Substitutions in a minibinder against 10-deacetylbaccatin III 10-O-acetyltransferase

The target is 10-deacetylbaccatin III 10-O-acetyltransferase from Mesangiospermae.

Target sequence: MAATSLAFVARRGEPELVAPAGLTPRELKRLSDLDDQESLRFYRSVIYFYRGRPSRPRADPARIIRHGLAAALVHYYPIAGRLRELPGRKLAVDCTGEGVCFVEADADVALDEFGDTLCPPVPCAGQLLCLPESNSAVVVDRPLLYMKVTRLRCGGFVFGIQVCHNLVDAPGVTQFLQAVGELAGGMEAPSVRPVWARELLDARDPPCPNYEHPEY

Starting binder, the first template: METVTKIKYDEDGKPSTTIKRIYDDDGRLIKAIWYDHKTKKEYTIEYNASPFDDDDDEPQDNIKYTESN

Structure prediction before any mutation:
Amino acid sequence: MAATSLAFVARRGEPELVAPAGLTPRELKRLSDLDDQESLRFYRSVIYFYRGRPSRPRADPARIIRHGLAAALVHYYPIAGRLRELPGRKLAVDCTGEGVCFVEADADVALDEFGDTLCPPVPCAGQLLCLPESNSAVVVDRPLLYMKVTRLRCGGFVFGIQVCHNLVDAPGVTQFLQAVGELAGGMEAPSVRPVWARELLDARDPPCPNYEHPEY
Amino acid sequence: METVTKIKYDEDGKPSTTIKRIYDDDGRLIKAIWYDHKTKKEYTIEYNASPFDDDDDEPQDNIKYTESN
């Protein structure tokens, strides 16, 4: 039997909108011409697989990630908003604080059943994400981020993410998820300060501190 | 840093899958890129690349998986 013949059905919970844990600015932020490309109007998908720890089982990963997500959105508040199309086909983020889509699921499958090294194509990868492929090209007026946490039989879990590509590139997603993990772990603020405007979720070049010129 | 490329062929001798494996200076596999020549799909796998639970001395056994056109 080849590992690529794996099939399973995930038991999906009800979708939830996770809003920022506190008050956030209300504003309309235009995208740069670079980020405002029609070819970027789709959701980018990323899936993380985590093994179970038999000798040290985790607390419920969905609850932990949801908590960190709500906390991170206070700092990354444009992600909790919606993409709007303005006159002239220009895009803007409406920072409404409505929240991101979050789904919990359970799947009767162990991580090892996906193969020792996770040989692509990963079977049933679509069941590990919130959005079906047919919705990937409609980003305006919808959540900018979809998260799905699937608990596995072995005690591991799968963390599936779909994010509006106009707003977040790959380094920006990584920075955001680091913030989610840090706040879920009990930090009071993210270690890397978010950068807004066209560089909203790109943390490589954050603003410099303003203490290089003491006039005294 | 070392990149090793393997090409699998179908029954007609045409490429079916290209696999690029990237190793760090210690010889550990850190990334693999799989390309399916028939479907034109690319799959990226990054080993131990999760932003979660990296602060402890315990190694993370996690895999980041991305599909693209």
């Amino acid at each position: 039997m080849a590992a690529t013949s794996l099939a399973f059905v995930a038991r999906r919970g009800e979708p939830e909108l996770v809003a920022p844990a506190g008050l956030t600015p209300r504003e309309l932020k235009r995208l740069s011409d670079l980020d405002d490309q029609e070819s970027l109007r789709f959701y980018r998908s990323v899936i993380y697989f985590y093994r179970g720890r038999p000798s040290r089982p985790r607390a419920d990963p969905a609850r932990i990630i949801r908590h960190g997500l709500a906390a991170a959105l206070v700092h990354y508040y444009p992600i909790a908003g919606r993409l709007r199309e303005l006159p002239g086909r220009k895009l803007a983020v409406d920072c409404t604080g409505e929240g991101v889509c979050f789904v919990e699921a359970d799947a009767d499958v162990a991580l090892d059943e996906f193969g020792d090294t996770l040989c692509p194509p990963v079977p049933c990868a679509g069941q590990l994400l919130c959005l079906p492929e047919s919705n990937s090209a409609v980003v305006v007026d919808r959540p900018l981020l979809y998260m799905k946490v699937t608990r596995l039989r072995c005690g591991g879990f799968v963390f599936g993410i779909q994010v509006c590509h106009n707003l977040v590139d790959a380094p920006g997603v990584t920075q955001f998820l680091q913030a989610v993990g840090e706040l879920a772990g009990g930090m009071e603020a993210p270690s890397v300060r978010p950068v807004w405007a066209r560089e909203l979720l790109d943390a490589r070049d954050p603003p410099c501190p303003n203490y290089e010129h003491p006039e005294y | 840093m070392e990149t090793v490329t393997k090409i699998k062929y179908d029954e007609d001798g045409k490429p079916s899958t290209t696999i690029k494996r990237i190793y760090d200076d210690d010889g550990r596999l850190i990334k693999a890129i799989w390309y399916d020549h028939k479907t034109k799909k690319e799959y990226t796998i990054e080993y131990n690349a999760s932003p979660f639970d990296d602060d402890d001395d315990e190694p993370q056994d996690n895999i980041k998986y991305t599909e693209s056109n």

All structures and binding effects described here come from computation, not from experiment.

Introduce D53E, D61K and Y65F, and the prediction is a decline in binding. Binder D61 pairs backbones with target R51 and forms a salt bridge to it; lysine, sharing the arginine's charge, keeps neither. On the binder's fifth strand, F65 lacks tyrosine's hydroxyl and loses the hydrogen bond to target V122's backbone, along with packing against I47, F49 and L118. Either loss could matter, while binder position 53 remains peripheral.

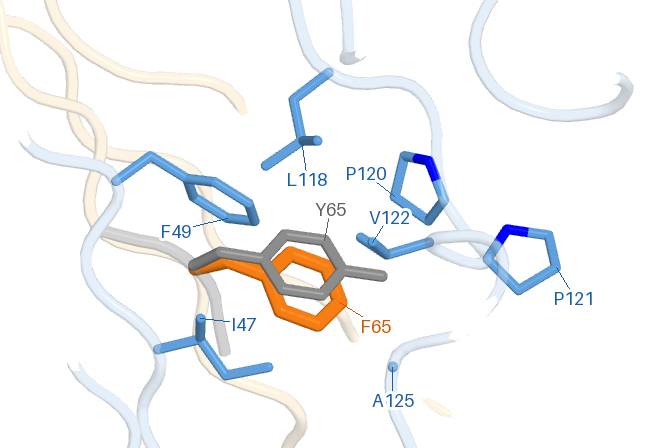
Y65F near target I47, F49, P120 and V122, with the old side chain gray, the new one orange and target residues blue. Each close-up shows one of several predicted models, with close polar atoms joined by dashes; the description keeps to bonds found in a majority of the models.

Modeling suggests that Y47F, E58Q and I63V loosen binding, and it cannot place this candidate reliably. In the template, binder Y47 and E58 only graze the target, whereas I63 pairs backbones with target F49 and rests against L118. The shorter valine may cover L118 less well, though its effect is not isolated.

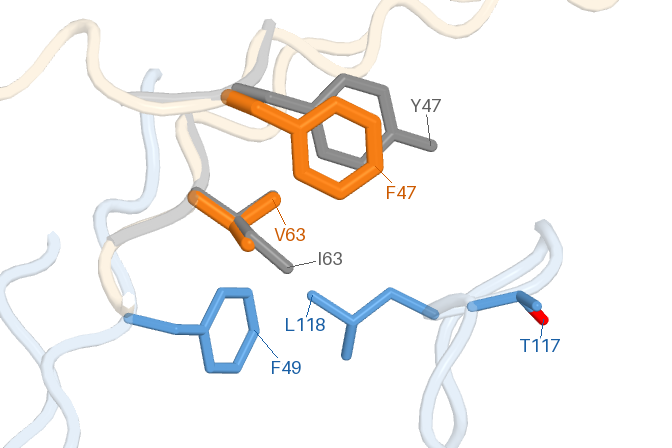
I63V and Y47F near target F49, T117 and L118.

Candidate P51G is predicted to be a severely compromised binder, with no dependable docking. The binder's loop proline sits against target Y48 and the helix residues L177 and Q178. Glycine removes that nonpolar surface and frees the backbone, and both effects probably contribute.

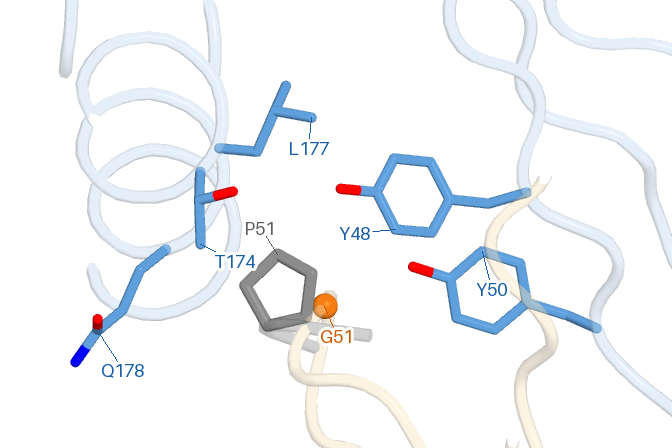
P51G near target Y48, L177 and Q178.

In this binder, P51K, E58Q and N62H sharply reduce predicted binding and leave the binding mode unresolved. Lysine brings a charge to the proline's largely nonpolar site, a plausible cause. However, histidine also replaces a binder asparagine that lies against target Y50.

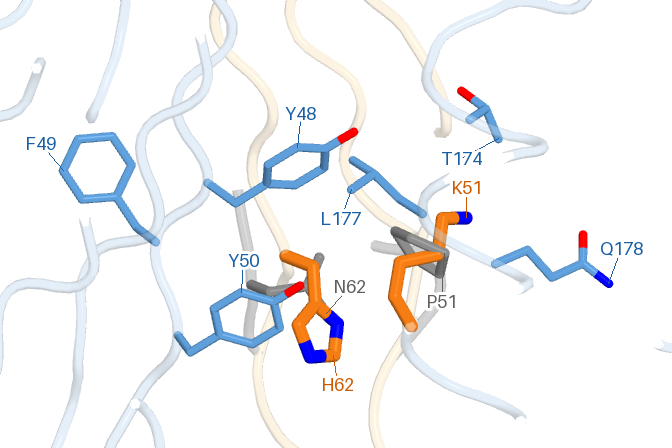
P51K and N62H near target Y48, Y50 and L177.

Together, S50V, P51I, D61N and N62S are likely about neutral for predicted binding, and the template stays. The binder shifts: its I51 still meets target Y48 and L177, but V50 loses serine's hydrogen bond to target Y50, and N61 moves from target R51 to R53 and R58. New links may compensate, from binder S62's backbone to target R51 and from binder D54 to target R58.

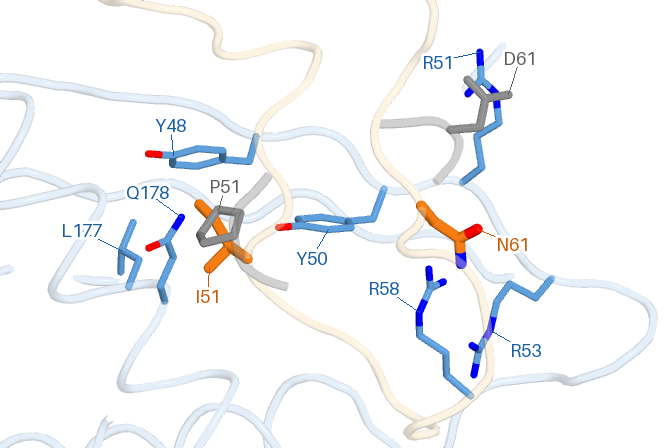
P51I and D61N near target Y48, R51, R53, R58 and L177.

Relative to the template, D53E, N62Q and K64R greatly weaken the computed association, and no trustworthy complex emerges. Binder N62 and K64 lie along the target strand bearing V46, Y48 and Y50. The replacements keep their chemical character but are larger, so they may crowd this pairing.

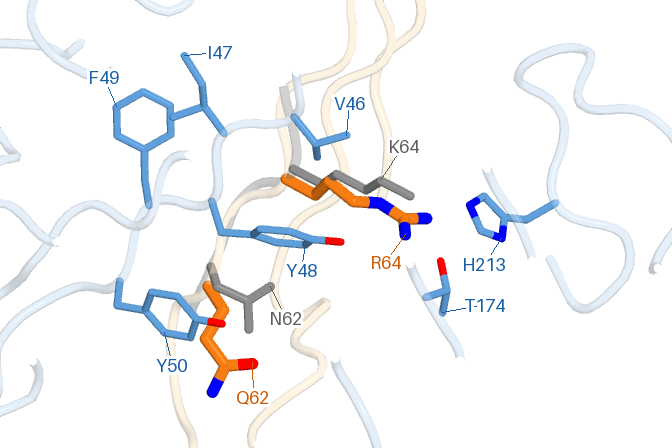
K64R and N62Q near target V46, Y48 and Y50.

Introduce I45L alone and the modeled binding improves. Isoleucine on the binder's fourth strand contacts target P120, while leucine reaches L118 as well. Moving the branch farther from the backbone seems to suit this hydrophobic target loop. The candidate becomes the template.

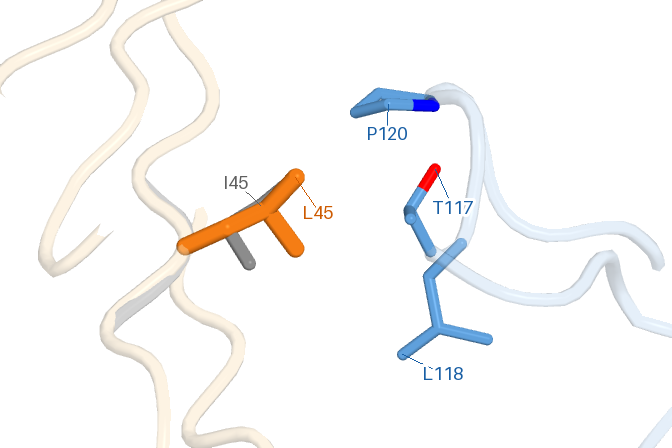
I45L near target T117, L118 and P120.

The modeled complex suggests that E42T, D53P, D55L and D57A tighten binding. Binder D55 only brushes target R53, but L55 settles against target I65 and F157 and hydrogen-bonds through its backbone to R58. This hydrophobic anchor is the likeliest explanation, although the other substitutions, which make no lasting contact, could help shape the binder. All four carry forward.

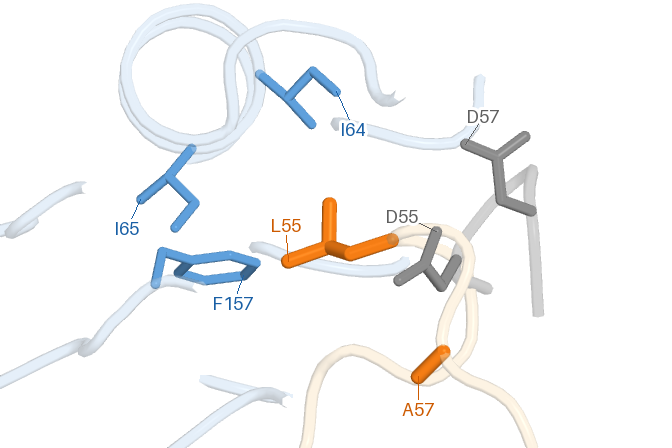
D55L and D57A with target I64, I65 and F157, the old binder laid onto the new pose.

The candidate with S50I, E58D and N62H behaves as a poorer binder in the prediction. Binder I50 takes up target Y48, L177 and Q178, while binder P51 loses Y48 and L177, so the larger residue seems to displace its neighbor. Binder H62 still touches target Y50, and D58 gains a salt bridge to target R53, but that does not rescue the set.

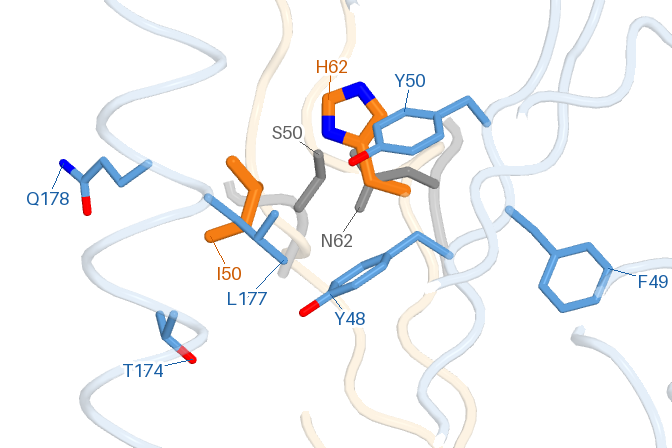
S50I and N62H near target Y48, Y50, L177 and Q178.

Here Y47D, D54E, D61A and I63M cut predicted binding steeply, leaving the binder's position uncertain. In the template, binder Y47 and D54 are marginal, while D61 and I63 pair backbones with target R51 and F49. Flexible methionine may support that pairing less well than strand-favoring isoleucine, but the cause cannot be singled out.

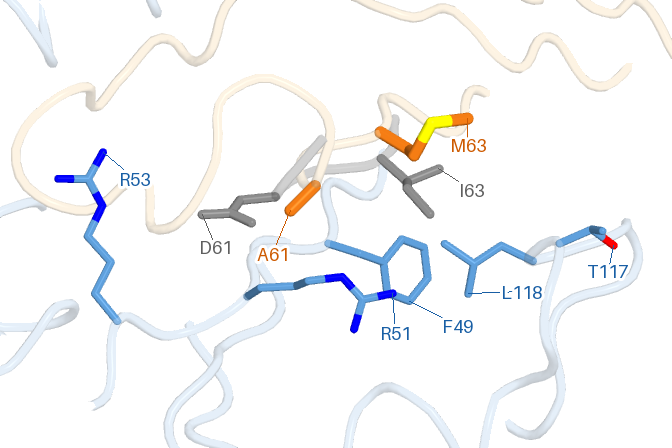
I63M and D61A near target F49, R51 and L118.

K6E, A32S and Q60G are computed to benefit binding, and all enter the template. None of these positions holds a steady target contact before or after, so the effect appears indirect. Binder L55 gains target Y50, binder A57 gains target R53, and binder D61 trades its backbone bond to target R51 for a salt bridge. Glycine may let the loop resettle, though it is not tested alone.

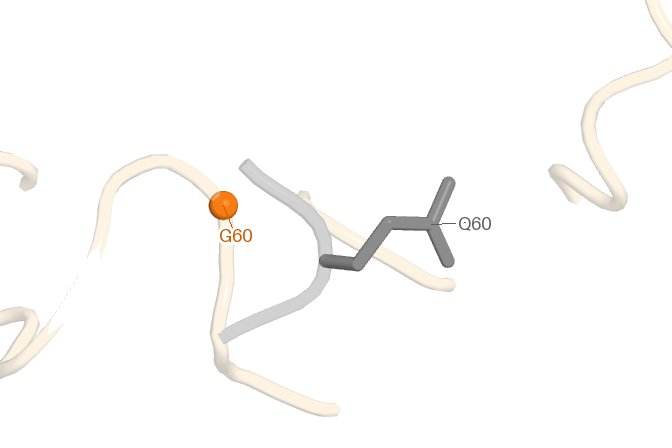
Q60G, with the old binder laid onto the new pose and no target residue close enough to draw.

Against this template, L45M, D61Q and K64Q weaken the predicted association greatly. Binder Q61 hydrogen-bonds to target R51 but forfeits aspartate's salt bridges to R51 and R53, and binder L55 loses target Y50. Binder M45 and Q64 retain their partners, with Q64 adding a hydrogen bond to target Y48. The lost charge pairing is a suspect, though it may not explain so large a drop.

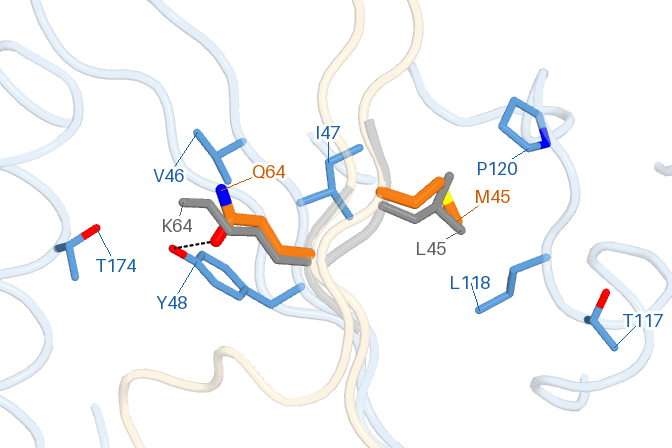
K64Q and L45M near target V46, Y48, L118 and P120.

Introduce A49I, D61S and Y65F, and expected binding falls. Binder S61 stays against target R51 without either salt bridge. Binder F65 keeps its packing this time but again loses the hydrogen bond to target V122, and I49, like alanine, hardly reaches target Y48. The missing polar interactions probably account for the decline.

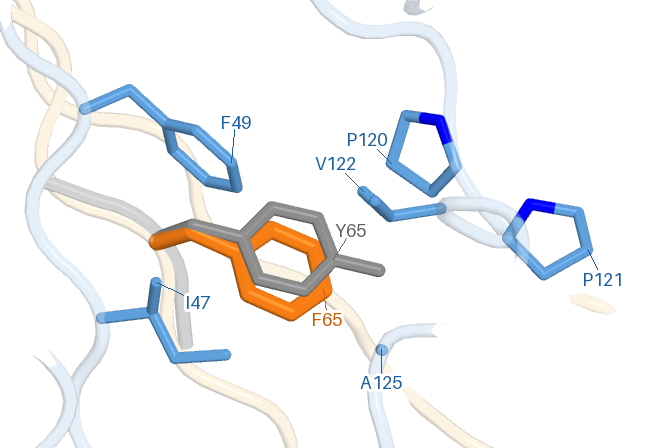
Y65F near target I47, F49, P120 and V122.

The model suggests that L45F, A49Q, A57K and E58Y loosen binding drastically. Binder F45 adds target V122 and binder Y58 adds target R56, while Q49 has no steady partner. Binder K57 loses alanine's contact with target R53 and backbone bond to R56, and binder L55 loses target Y50 and its bond to R58. A positive charge among these arginines may unsettle the loop, though the bulky phenylalanine could also contribute.

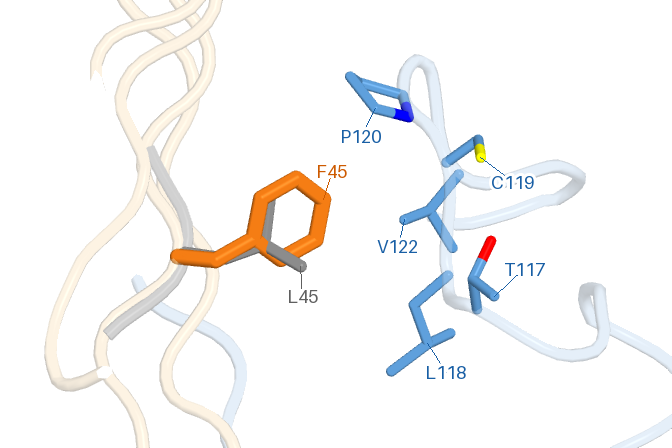
L45F near target L118, P120 and V122.

Candidate P51Y is modeled as a weaker binder. Tyrosine keeps the proline's partners, adds target T174 and hydrogen-bonds to target Y48. However, binder S50 and L55 both lose their hold on target Y50, suggesting that the large ring gains its contacts by disturbing the surrounding loop.

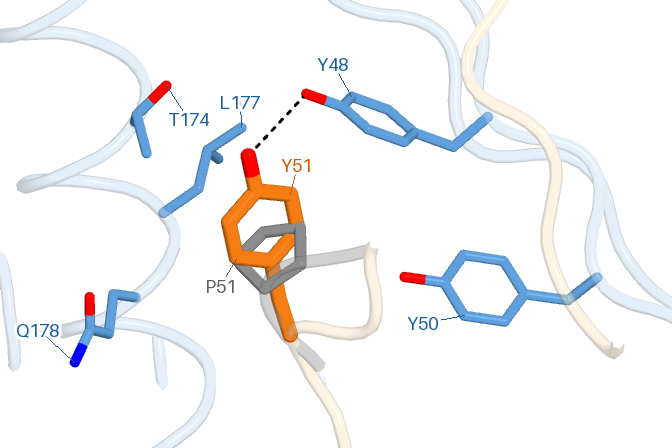
P51Y near target Y48, Y50, T174, L177 and Q178.

The best design carries K6E, A32S, E42T, I45L, D53P, D55L, D57A and Q60G. It is predicted to bind far better than the start, with a confidently modeled interface.

Final sequence: METVTEIKYDEDGKPSTTIKRIYDDDGRLIKSIWYDHKTKKTYTLEYNASPFPDLDAEPGDNIKYTESN

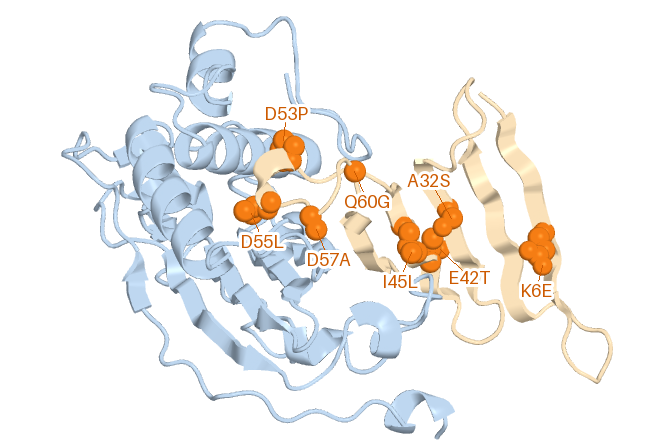
The final complex, with the target pale blue, the binder pale orange and side chains that differ from the start as orange spheres.

The predictions favor a binder strand paired with target I47 and F49, carrying I63, K64 and Y65, whose hydroxyl can reach the target backbone at V122. Binder W34, Y43 and L45 cover the target loop from L118 to P121. Leucine at 45 is the only gain shown by a lone substitution; methionine and phenylalanine there appear only in much poorer combinations.

In the binder's loop, the models favor a small polar residue at 50 and a compact nonpolar one at 51, preferably proline, against target Y48 and L177. Binder F52 supplies an aromatic ring for target F159, V180 and G181, and L55 an aliphatic anchor for target Y50, I64, I65 and F157. Aspartate at binder 61 suits target R51 and R53, although asparagine is tolerated in one shifted arrangement.

The predictions argue most directly against glycine or tyrosine at binder 51. Less certainly, because these changes come in groups, they disfavor lysine at 51, 57 or 61, enlarging 62, replacing 63 or 64, and removing the hydroxyl at 65. An added contact appears to be worth little when it costs the neighboring residues theirs.